# Variants of an antibody Fv against a Brevundimonas LuxR family transcriptional regulator

Target, a LuxR family transcriptional regulator from Brevundimonas: MDVGSQRFALSPRELECLIWVTRGKSSGDIGGILGLSPRTVDSYLEKVCSKLRVRTRIEAVAVAVRAGVIEPD

Starting Fv, with VH and VL each numbered sequentially: VH: EVQLVQSGAEVKKPGASVKVSCKASGYNITYSIMHWVRQAPGQGLEWIGGILPGARGSFYRRKFQGRVTMTADTSTSTVYMELSSLRSEDTAVYYCAREDFGRNDYSNYWGQGTLVTVSS VL: DVQVTQSPSSLSASVGDRVTITCRSSQSLIDDDGDNQLSWYLHKPGKAPQLLIYEASNRESGVPDRFSGSGSGTDFTLTISSLQPEDFATYYCQQSYTVYKTFGQGTKVEIK

In silico complex, binder last:
Amino acid sequence: MDVGSQRFALSPRELECLIWVTRGKSSGDIGGILGLSPRTVDSYLEKVCSKLRVRTRIEAVAVAVRAGVIEPD
Amino acid sequence: EVQLVQSGAEVKKPGASVKVSCKASGYNITYSIMHWVRQAPGQGLEWIGGILPGARGSFYRRKFQGRVTMTADTSTSTVYMELSSLRSEDTAVYYCAREDFGRNDYSNYWGQGTLVTVSS
Amino acid sequence: DVQVTQSPSSLSASVGDRVTITCRSSQSLIDDDGDNQLSWYLHKPGKAPQLLIYEASNRESGVPDRFSGSGSGTDFTLTISSLQPEDFATYYCQQSYTVYKTFGQGTKVEIK
């Protein structure tokens, strides 16, 4: 995982969804926050999983945090 | 309506730290990313990083990683940026900027700027 | 790393002139929704930057119609159809295709 590289460059919408996943928010919750349907949020999170080469959003959080893509408190 | 008001100018010595505040009014900061951008004298605009206050998740340009920390206090509607191990090249005007609500693609509200001068 | 490069770095122009500024990206900025994640900002000394154009071609509310943006993918243009005295400033493009936003180096528009 290359922290200084943008090889796993998430879009702003993808990152925003992923950051809310770190707080345990569901796709429905995130949709309510962002003004998006839950299906659209699912699509963004599927893209995140694809870009990070993982199968689940929990794995995506772990990879993103370890790579320094996001810094939770 | 939406306002971002930053803390006042700072003069620091090399090696010190500075913490700039950005107090928001007219919207709920919880759900919108706040970005920080700077401009050194004679230079262009440089993005530093951002924070999503409600989730307290931050992300930084690699150049600043390890030296910058962004925090937020949603109860006071304030975001902070702390830059440590200051060098003379960190002399700049620092801006906070909010993305349009629900969209993270561009910044349509900016603070007035905070001059940070690093000199011996 | 997504880089954006502006041309020219500076120009001199008179009131009433048509001014064009280009921005080239190291990769396509078209997102999954088909939108170009490229914005244009105006910046004057002592003032905060001002958003002019978002998603390559959409004028921000309150921005005069003499400002227009065009282009797609990797090549973008900001046009000022008839330069006014208040338009002498530095202009920046910014990519937001990724969260690691990048500004162009800026184009300074000066009075001739």

Every structure and binding effect described here is computed, not measured.

## VH S58G and VL Y97F

Problem: VH S58 hydrogen-bonds to the backbone of target E71, and VL Y97 grazes target S11 and P12. What happens when glycine and phenylalanine replace them?

Solution: The variant is predicted to impair binding severely. No reliable bound structure emerges, so the cause is unclear.

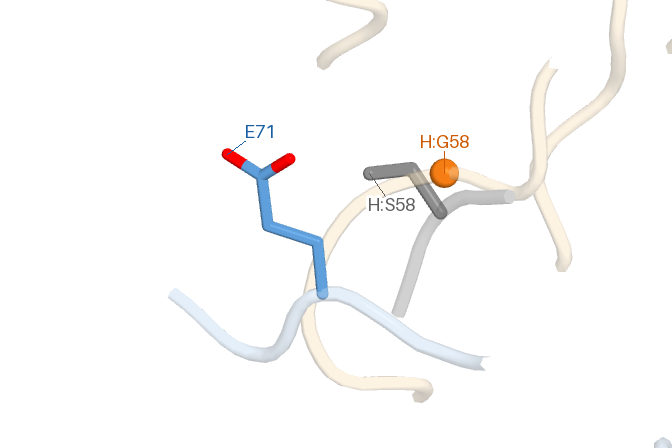
VH S58G is overlaid on the parent pose near target E71, with the old side chain gray, the new orange and the target blue. Only one of the repeated predictions is pictured each time, with dashes for its possible hydrogen bonds; the text goes by what most predictions agree on, which may be fewer bonds.

## VH G54Y, S58K and D105T

Problem: VH G54 brushes target W20, VH S58 bonds to target E71, and VH D105 skims target P12 and R13. How do tyrosine, lysine and threonine fare?

Solution: Together they are expected to reduce affinity. The pose is too uncertain to blame any one change.

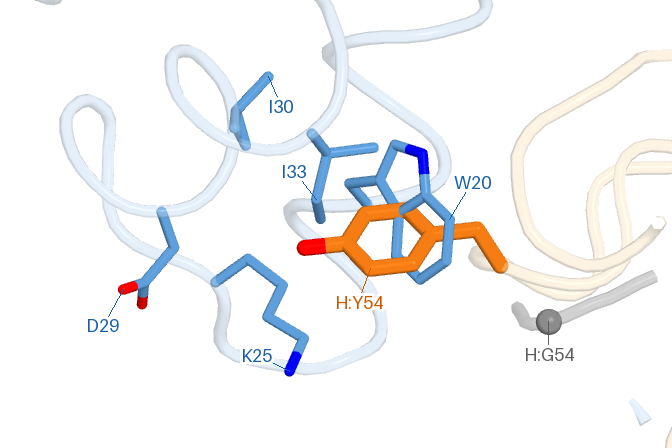
VH G54Y is overlaid on the parent pose near target W20, K25 and I33.

## VH N104P and VL Y100H

Problem: VH N104 has no consistent target contact, while VL Y100 grazes target G68 and V69. What do proline and histidine do?

Solution: The pair is predicted to be very damaging. No dependable pose results, though proline may distort CDR-H3.

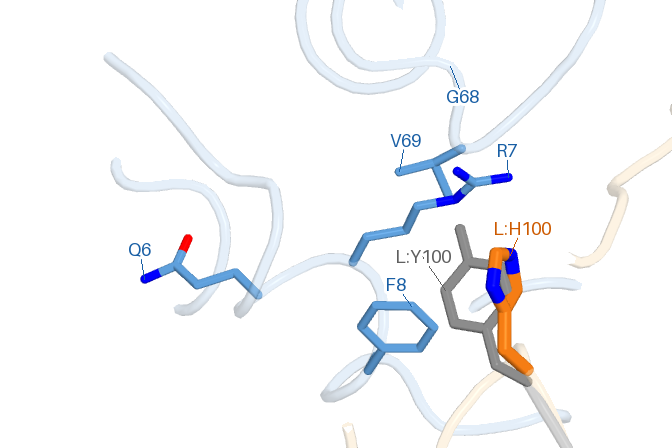
VL Y100H appears with target R7, F8, G68 and V69.

## VH G102Y and VL K101F

Problem: VH G102 just reaches target L34, and VL K101 lacks a stable contact. What if both become aromatic?

Solution: The variant is predicted to improve binding and becomes the parent sequence. VH Y102 rests against target R13 and E16, and VL F101 against target P12. The rings probably bury more of this helix, though their contributions cannot be separated.

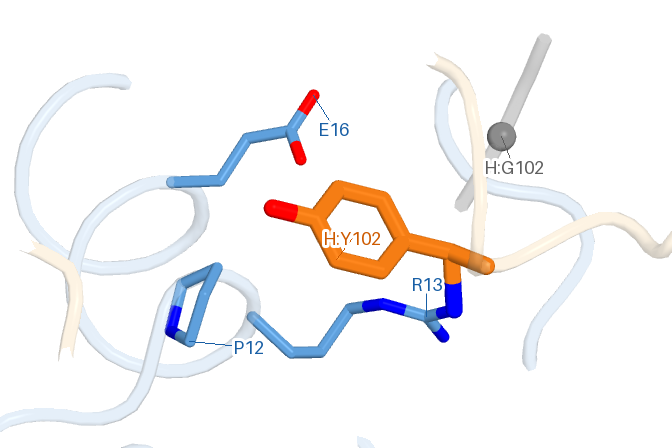
VH G102Y appears with target P12, R13 and E16, the old binder overlaid on the new pose.

## VH G57V

Problem: VH G57, in CDR-H2, lightly contacts target I19 and E71. What does valine do here?

Solution: The modelled interaction gets much weaker, and the pose becomes uncertain. In this parent sequence, a branched side chain may disturb how the loop settles.

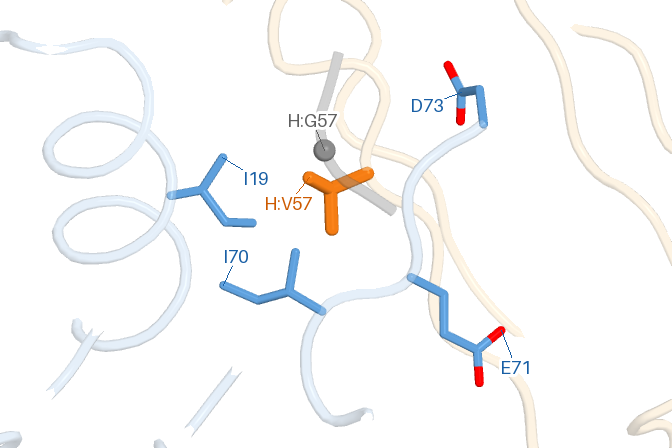
VH G57V is shown with target I19, I70, E71 and D73.

## VH R56H and VL Y100F

Problem: VH R56 forms a salt bridge with target D73, close to positively charged target R23. VL Y100 leans on target R7. How do histidine and phenylalanine compare?

Solution: They are predicted to diminish binding. VH H56 keeps a backbone bond to target D73 but loses the salt bridge, while VL F100 only grazes target F8 and V69. Either loss could matter.

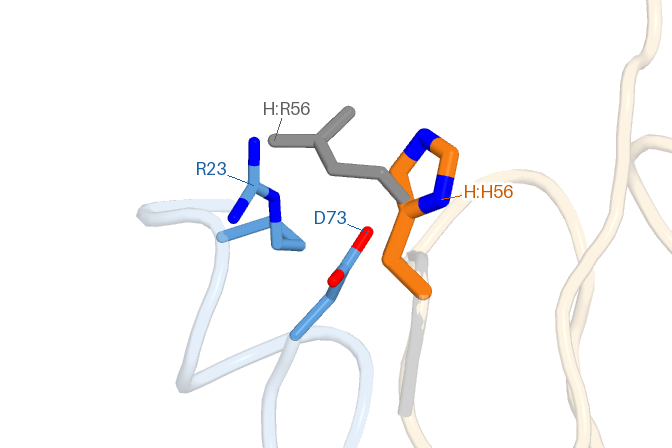
VH R56H appears with target R23 and D73.

## VH Y102H, VL V99L and VL Y100E

Problem: VH Y102 contacts target R13 and E16, and VL Y100 target R7. VL V99 pairs backbones with target L10 and meets target P12 and L15. What follows from changing all three?

Solution: This is expected to reduce affinity sharply. VH H102 shifts to target L34, VL E100 shifts to target F8, and VL L99 loses target P12. VL T98 also leaves target A9, suggesting that CDR-L3 is displaced.

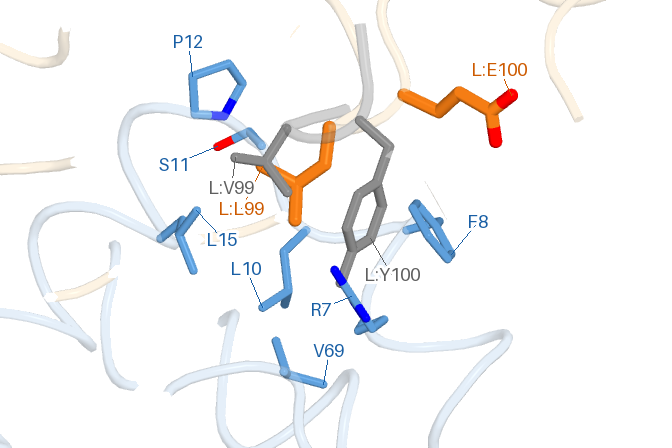
VL V99L and Y100E appear with target R7, F8, L10, P12 and L15.

## VH Y102Q

Problem: VH Y102 lies against target R13 and E16. What if glutamine takes its place?

Solution: The change is predicted to be tolerated, and the parent sequence stays. VH Q102 only brushes target R13, so the ring's packing seems dispensable here.

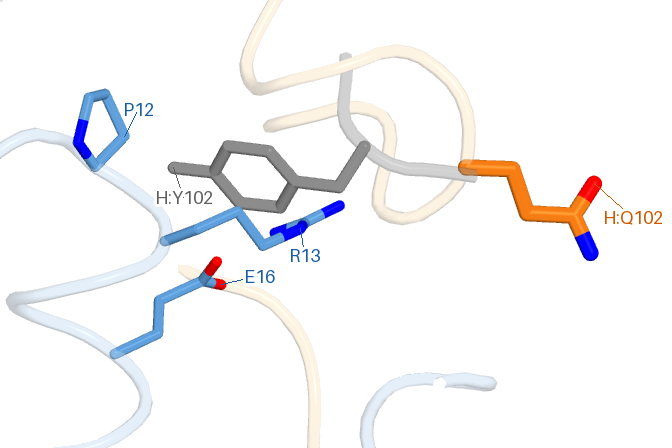
VH Y102Q is shown with target P12, R13 and E16.

## VH I33T, VH G57V and VL V99A

Problem: VH I33 abuts target E16, VH G57 skims target I19 and E71, and VL V99 contacts target L10, P12 and L15. How do threonine, valine and alanine fare together?

Solution: The variant is predicted to boost binding greatly and becomes the parent sequence. VH T33 hydrogen-bonds to target E16, and VH V57 nestles against target I19, I70 and P72. VL A99 retains target L10 and L15, while VL Y100 gains a bond to the target V69 backbone.

Since VH G57V alone is predicted to be very damaging, context matters. A polar partner for the target glutamate and a smaller CDR-L3 residue may let the Fv settle differently, accommodating valine.

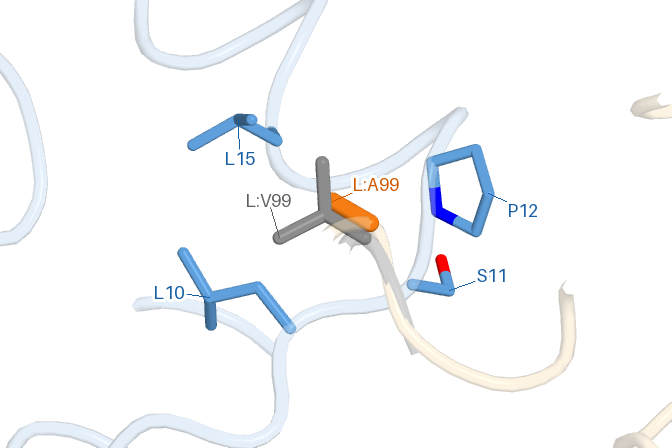
VL V99A appears with target L10, S11, P12 and L15.

## VH V57Y and VL A99M

Problem: VH V57 sits against target I19, I70 and P72, and VL A99 against target L10 and L15. What do larger side chains do?

Solution: They are predicted to impair binding heavily. No trustworthy pose remains, and crowding at either site is a plausible cause.

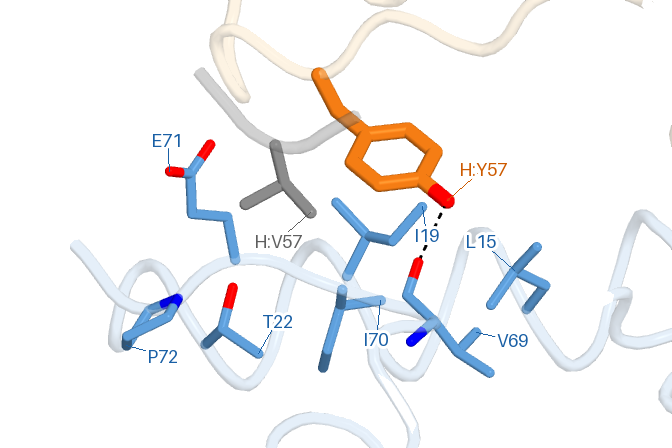
VH V57Y is shown with target I19, I70 and P72.

## VH S58A

Problem: VH S58 shares a backbone hydrogen bond with target E71. Does removing its hydroxyl matter?

Solution: The modelled interaction is essentially unchanged, and the parent sequence keeps serine. Alanine preserves the bond, which needs no side-chain atoms.

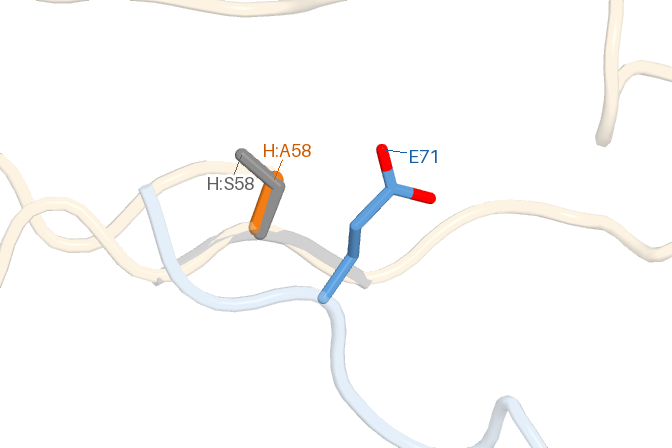
VH S58A appears beside target E71.

## VH V57A

Problem: VH V57 touches target I19, I70 and P72. What if it shrinks to alanine?

Solution: Alanine is predicted to be tolerated, though valine is carried forward. Of those three target residues, only I19 stays in contact, and some CDR-H3 contacts disappear. Valine's extra packing apparently adds little.

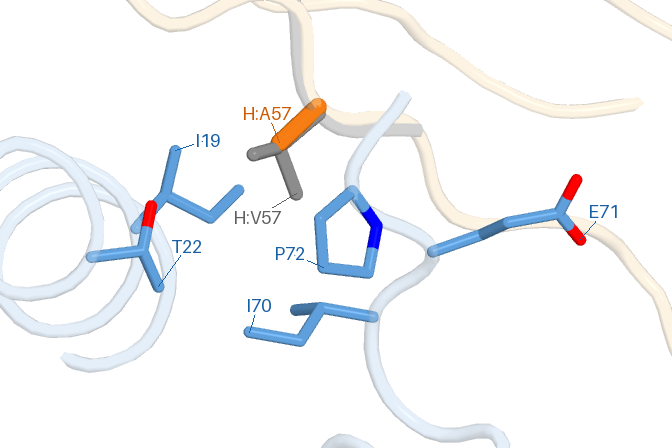
VH V57A is shown with target I19, I70 and P72.

## VH N104K

Problem: VH N104, in CDR-H3, now rests on target P12. How does lysine compare?

Solution: Lysine is expected to enhance affinity and joins the parent sequence. It has no lasting target contact, and VH F101 and Y102 lose contacts with target L36 and L34, respectively. The contacts do not explain the gain.

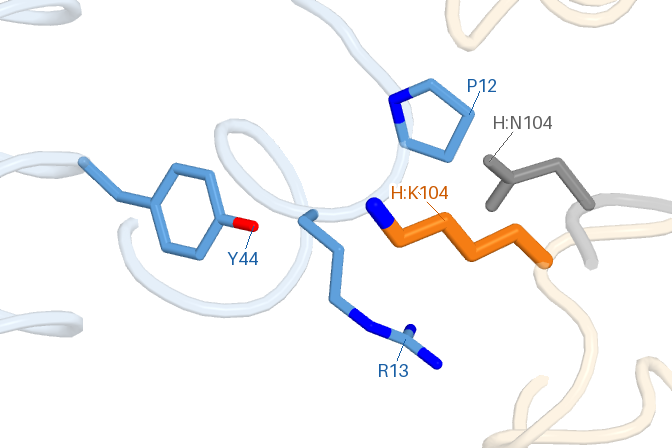
VH N104K appears with target P12, R13 and Y44.

## VL A99T

Problem: VL A99 pairs backbones with target L10 and touches target L15. What does threonine do?

Solution: The modelled interaction gets far weaker. Threonine adds hydrogen bonds to the backbone of target L10 and S11, but VL Y100 loses its bond to target V69. Extra bulk probably shifts CDR-L3, outweighing the new bonds.

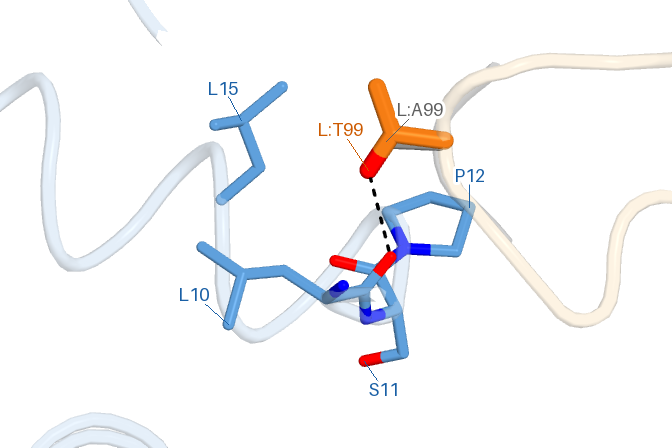
VL A99T is shown with target L10, S11, P12 and L15.

## VH G54N and VL D32R

Problem: VH G54 grazes target W20. VL D32 forms a salt bridge with target K47, near acidic target E14. What happens with asparagine and arginine?

Solution: The pair is predicted to diminish binding markedly, leaving no reliable pose. Arginine may repel target K47, or CDR-H2 may need glycine's flexibility.

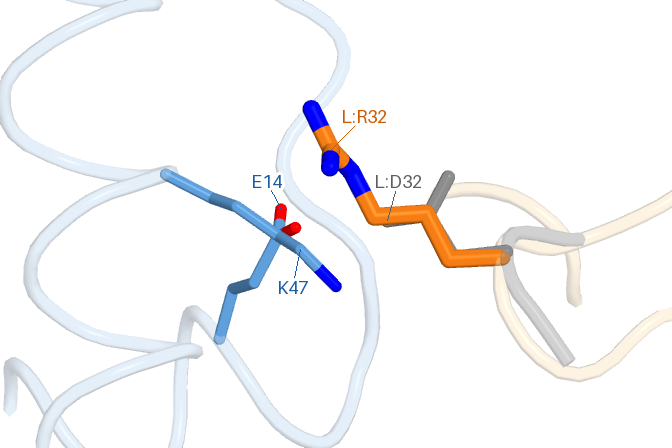
VL D32R is overlaid on the parent pose near target E14 and K47.

## VH R56Y and E99Y

Problem: VH R56 pairs its charge with target D73, while VH E99 lies near like-charged target E16. What if both become tyrosine?

Solution: Predicted affinity holds about level, so the parent sequence stands. VH Y56 keeps only the backbone bond to target D73, and VH Y99 makes no stable contact. Reduced repulsion may offset the lost salt bridge.

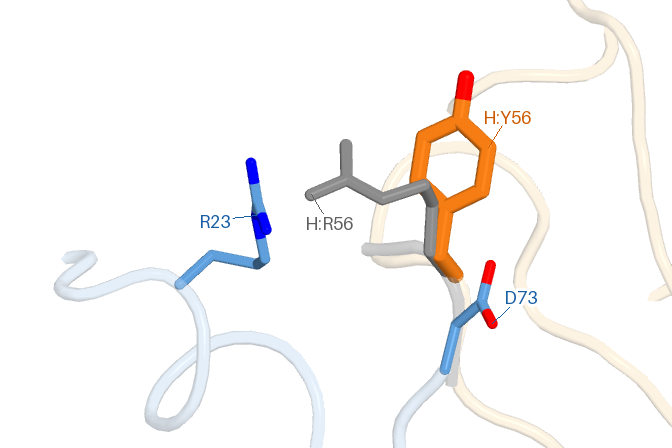
VH R56Y appears with target R23 and D73.

## VH L52R and S58G

Problem: VH L52 covers target I19 and W20, and VH S58 bonds to the target E71 backbone. How do arginine and glycine fare?

Solution: The variant is predicted to be highly damaging. VH R52 adds a salt bridge to target E16 and VH G58 keeps the backbone bond, but VH Y31 loses target W20 and I33. A charge may suit this hydrophobic patch poorly, and glycine may loosen the loop.

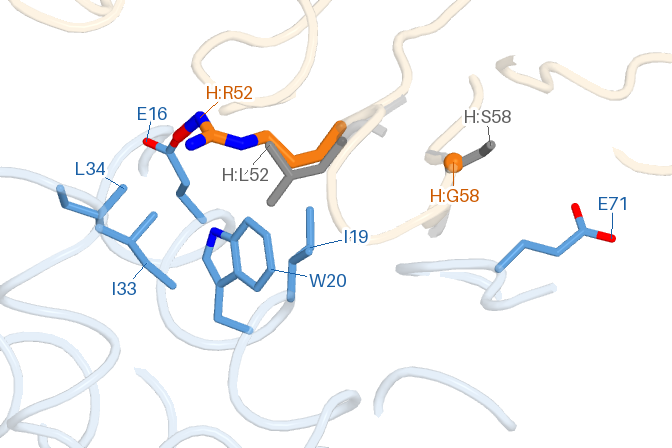
VH L52R and S58G appear with target E16, I19, W20 and E71.

## VH E99L and VL Y97W

Problem: VH E99 sits near target E16, and VL Y97 skims target L10, S11 and P12. What do leucine and tryptophan bring?

Solution: They are predicted to be advantageous and are kept. VH L99 has no consistent target contact, VL W97 additionally brushes target A9, and VH Y102 gains a hydrogen bond to target E16. Removing charge repulsion may help, although neither change is tested alone.

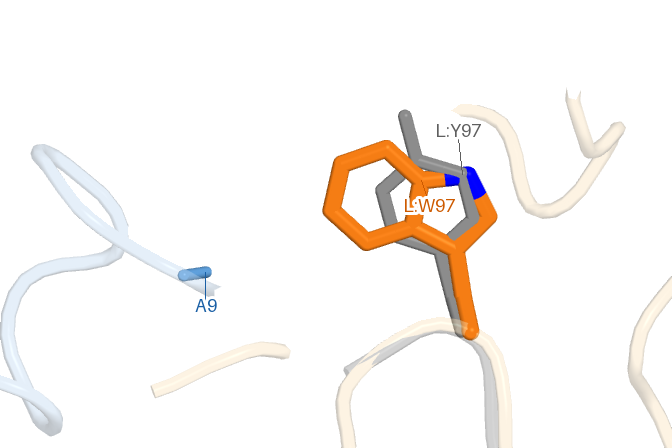
VL Y97W is shown beside target A9.

## What does this target want from a binder?

This last variant is the best overall, with predicted binding far stronger than at the start. It carries VH I33T, G57V, E99L, G102Y and N104K, plus VL Y97W, V99A and K101F.

Final sequence: VH: EVQLVQSGAEVKKPGASVKVSCKASGYNITYSTMHWVRQAPGQGLEWIGGILPGARVSFYRRKFQGRVTMTADTSTSTVYMELSSLRSEDTAVYYCARLDFYRKDYSNYWGQGTLVTVSS VL: DVQVTQSPSSLSASVGDRVTITCRSSQSLIDDDGDNQLSWYLHKPGKAPQLLIYEASNRESGVPDRFSGSGSGTDFTLTISSLQPEDFATYYCQQSWTAYFTFGQGTKVEIK

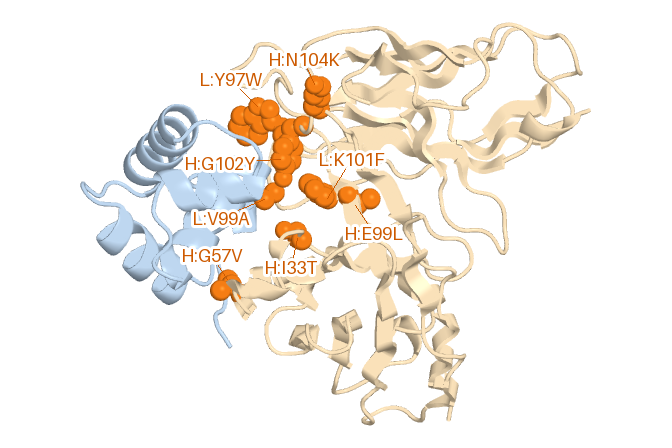
The final complex shows the target pale blue, the binder pale orange and the changed side chains as orange spheres.

The predictions favor hydrophobic cover for target L15, I19 and W20, supplied by VH Y31, L52, A55 and F59. Backbone hydrogen bonds flank this patch, joining VH R56, VH S58 and VL A99 to target D73, E71 and L10, respectively.

Small side chains are preferred at two sites: alanine at VL 99 and, in that context, valine or alanine at VH 57. Around target E16, the models favor neutral hydrogen-bond donors such as VH T33 and Y102, and probably an uncharged VH 99. They also favor lysine at VH 104, for unclear reasons, and retain VL Y100 and the salt bridge between VL D32 and target K47.

The predictions argue most clearly against enlarging VL A99. Combined changes also caution against tyrosine at VH 57, arginine at VH 52 or VL 32, glycine at VH 58, and replacing VH G54 or VL Y100.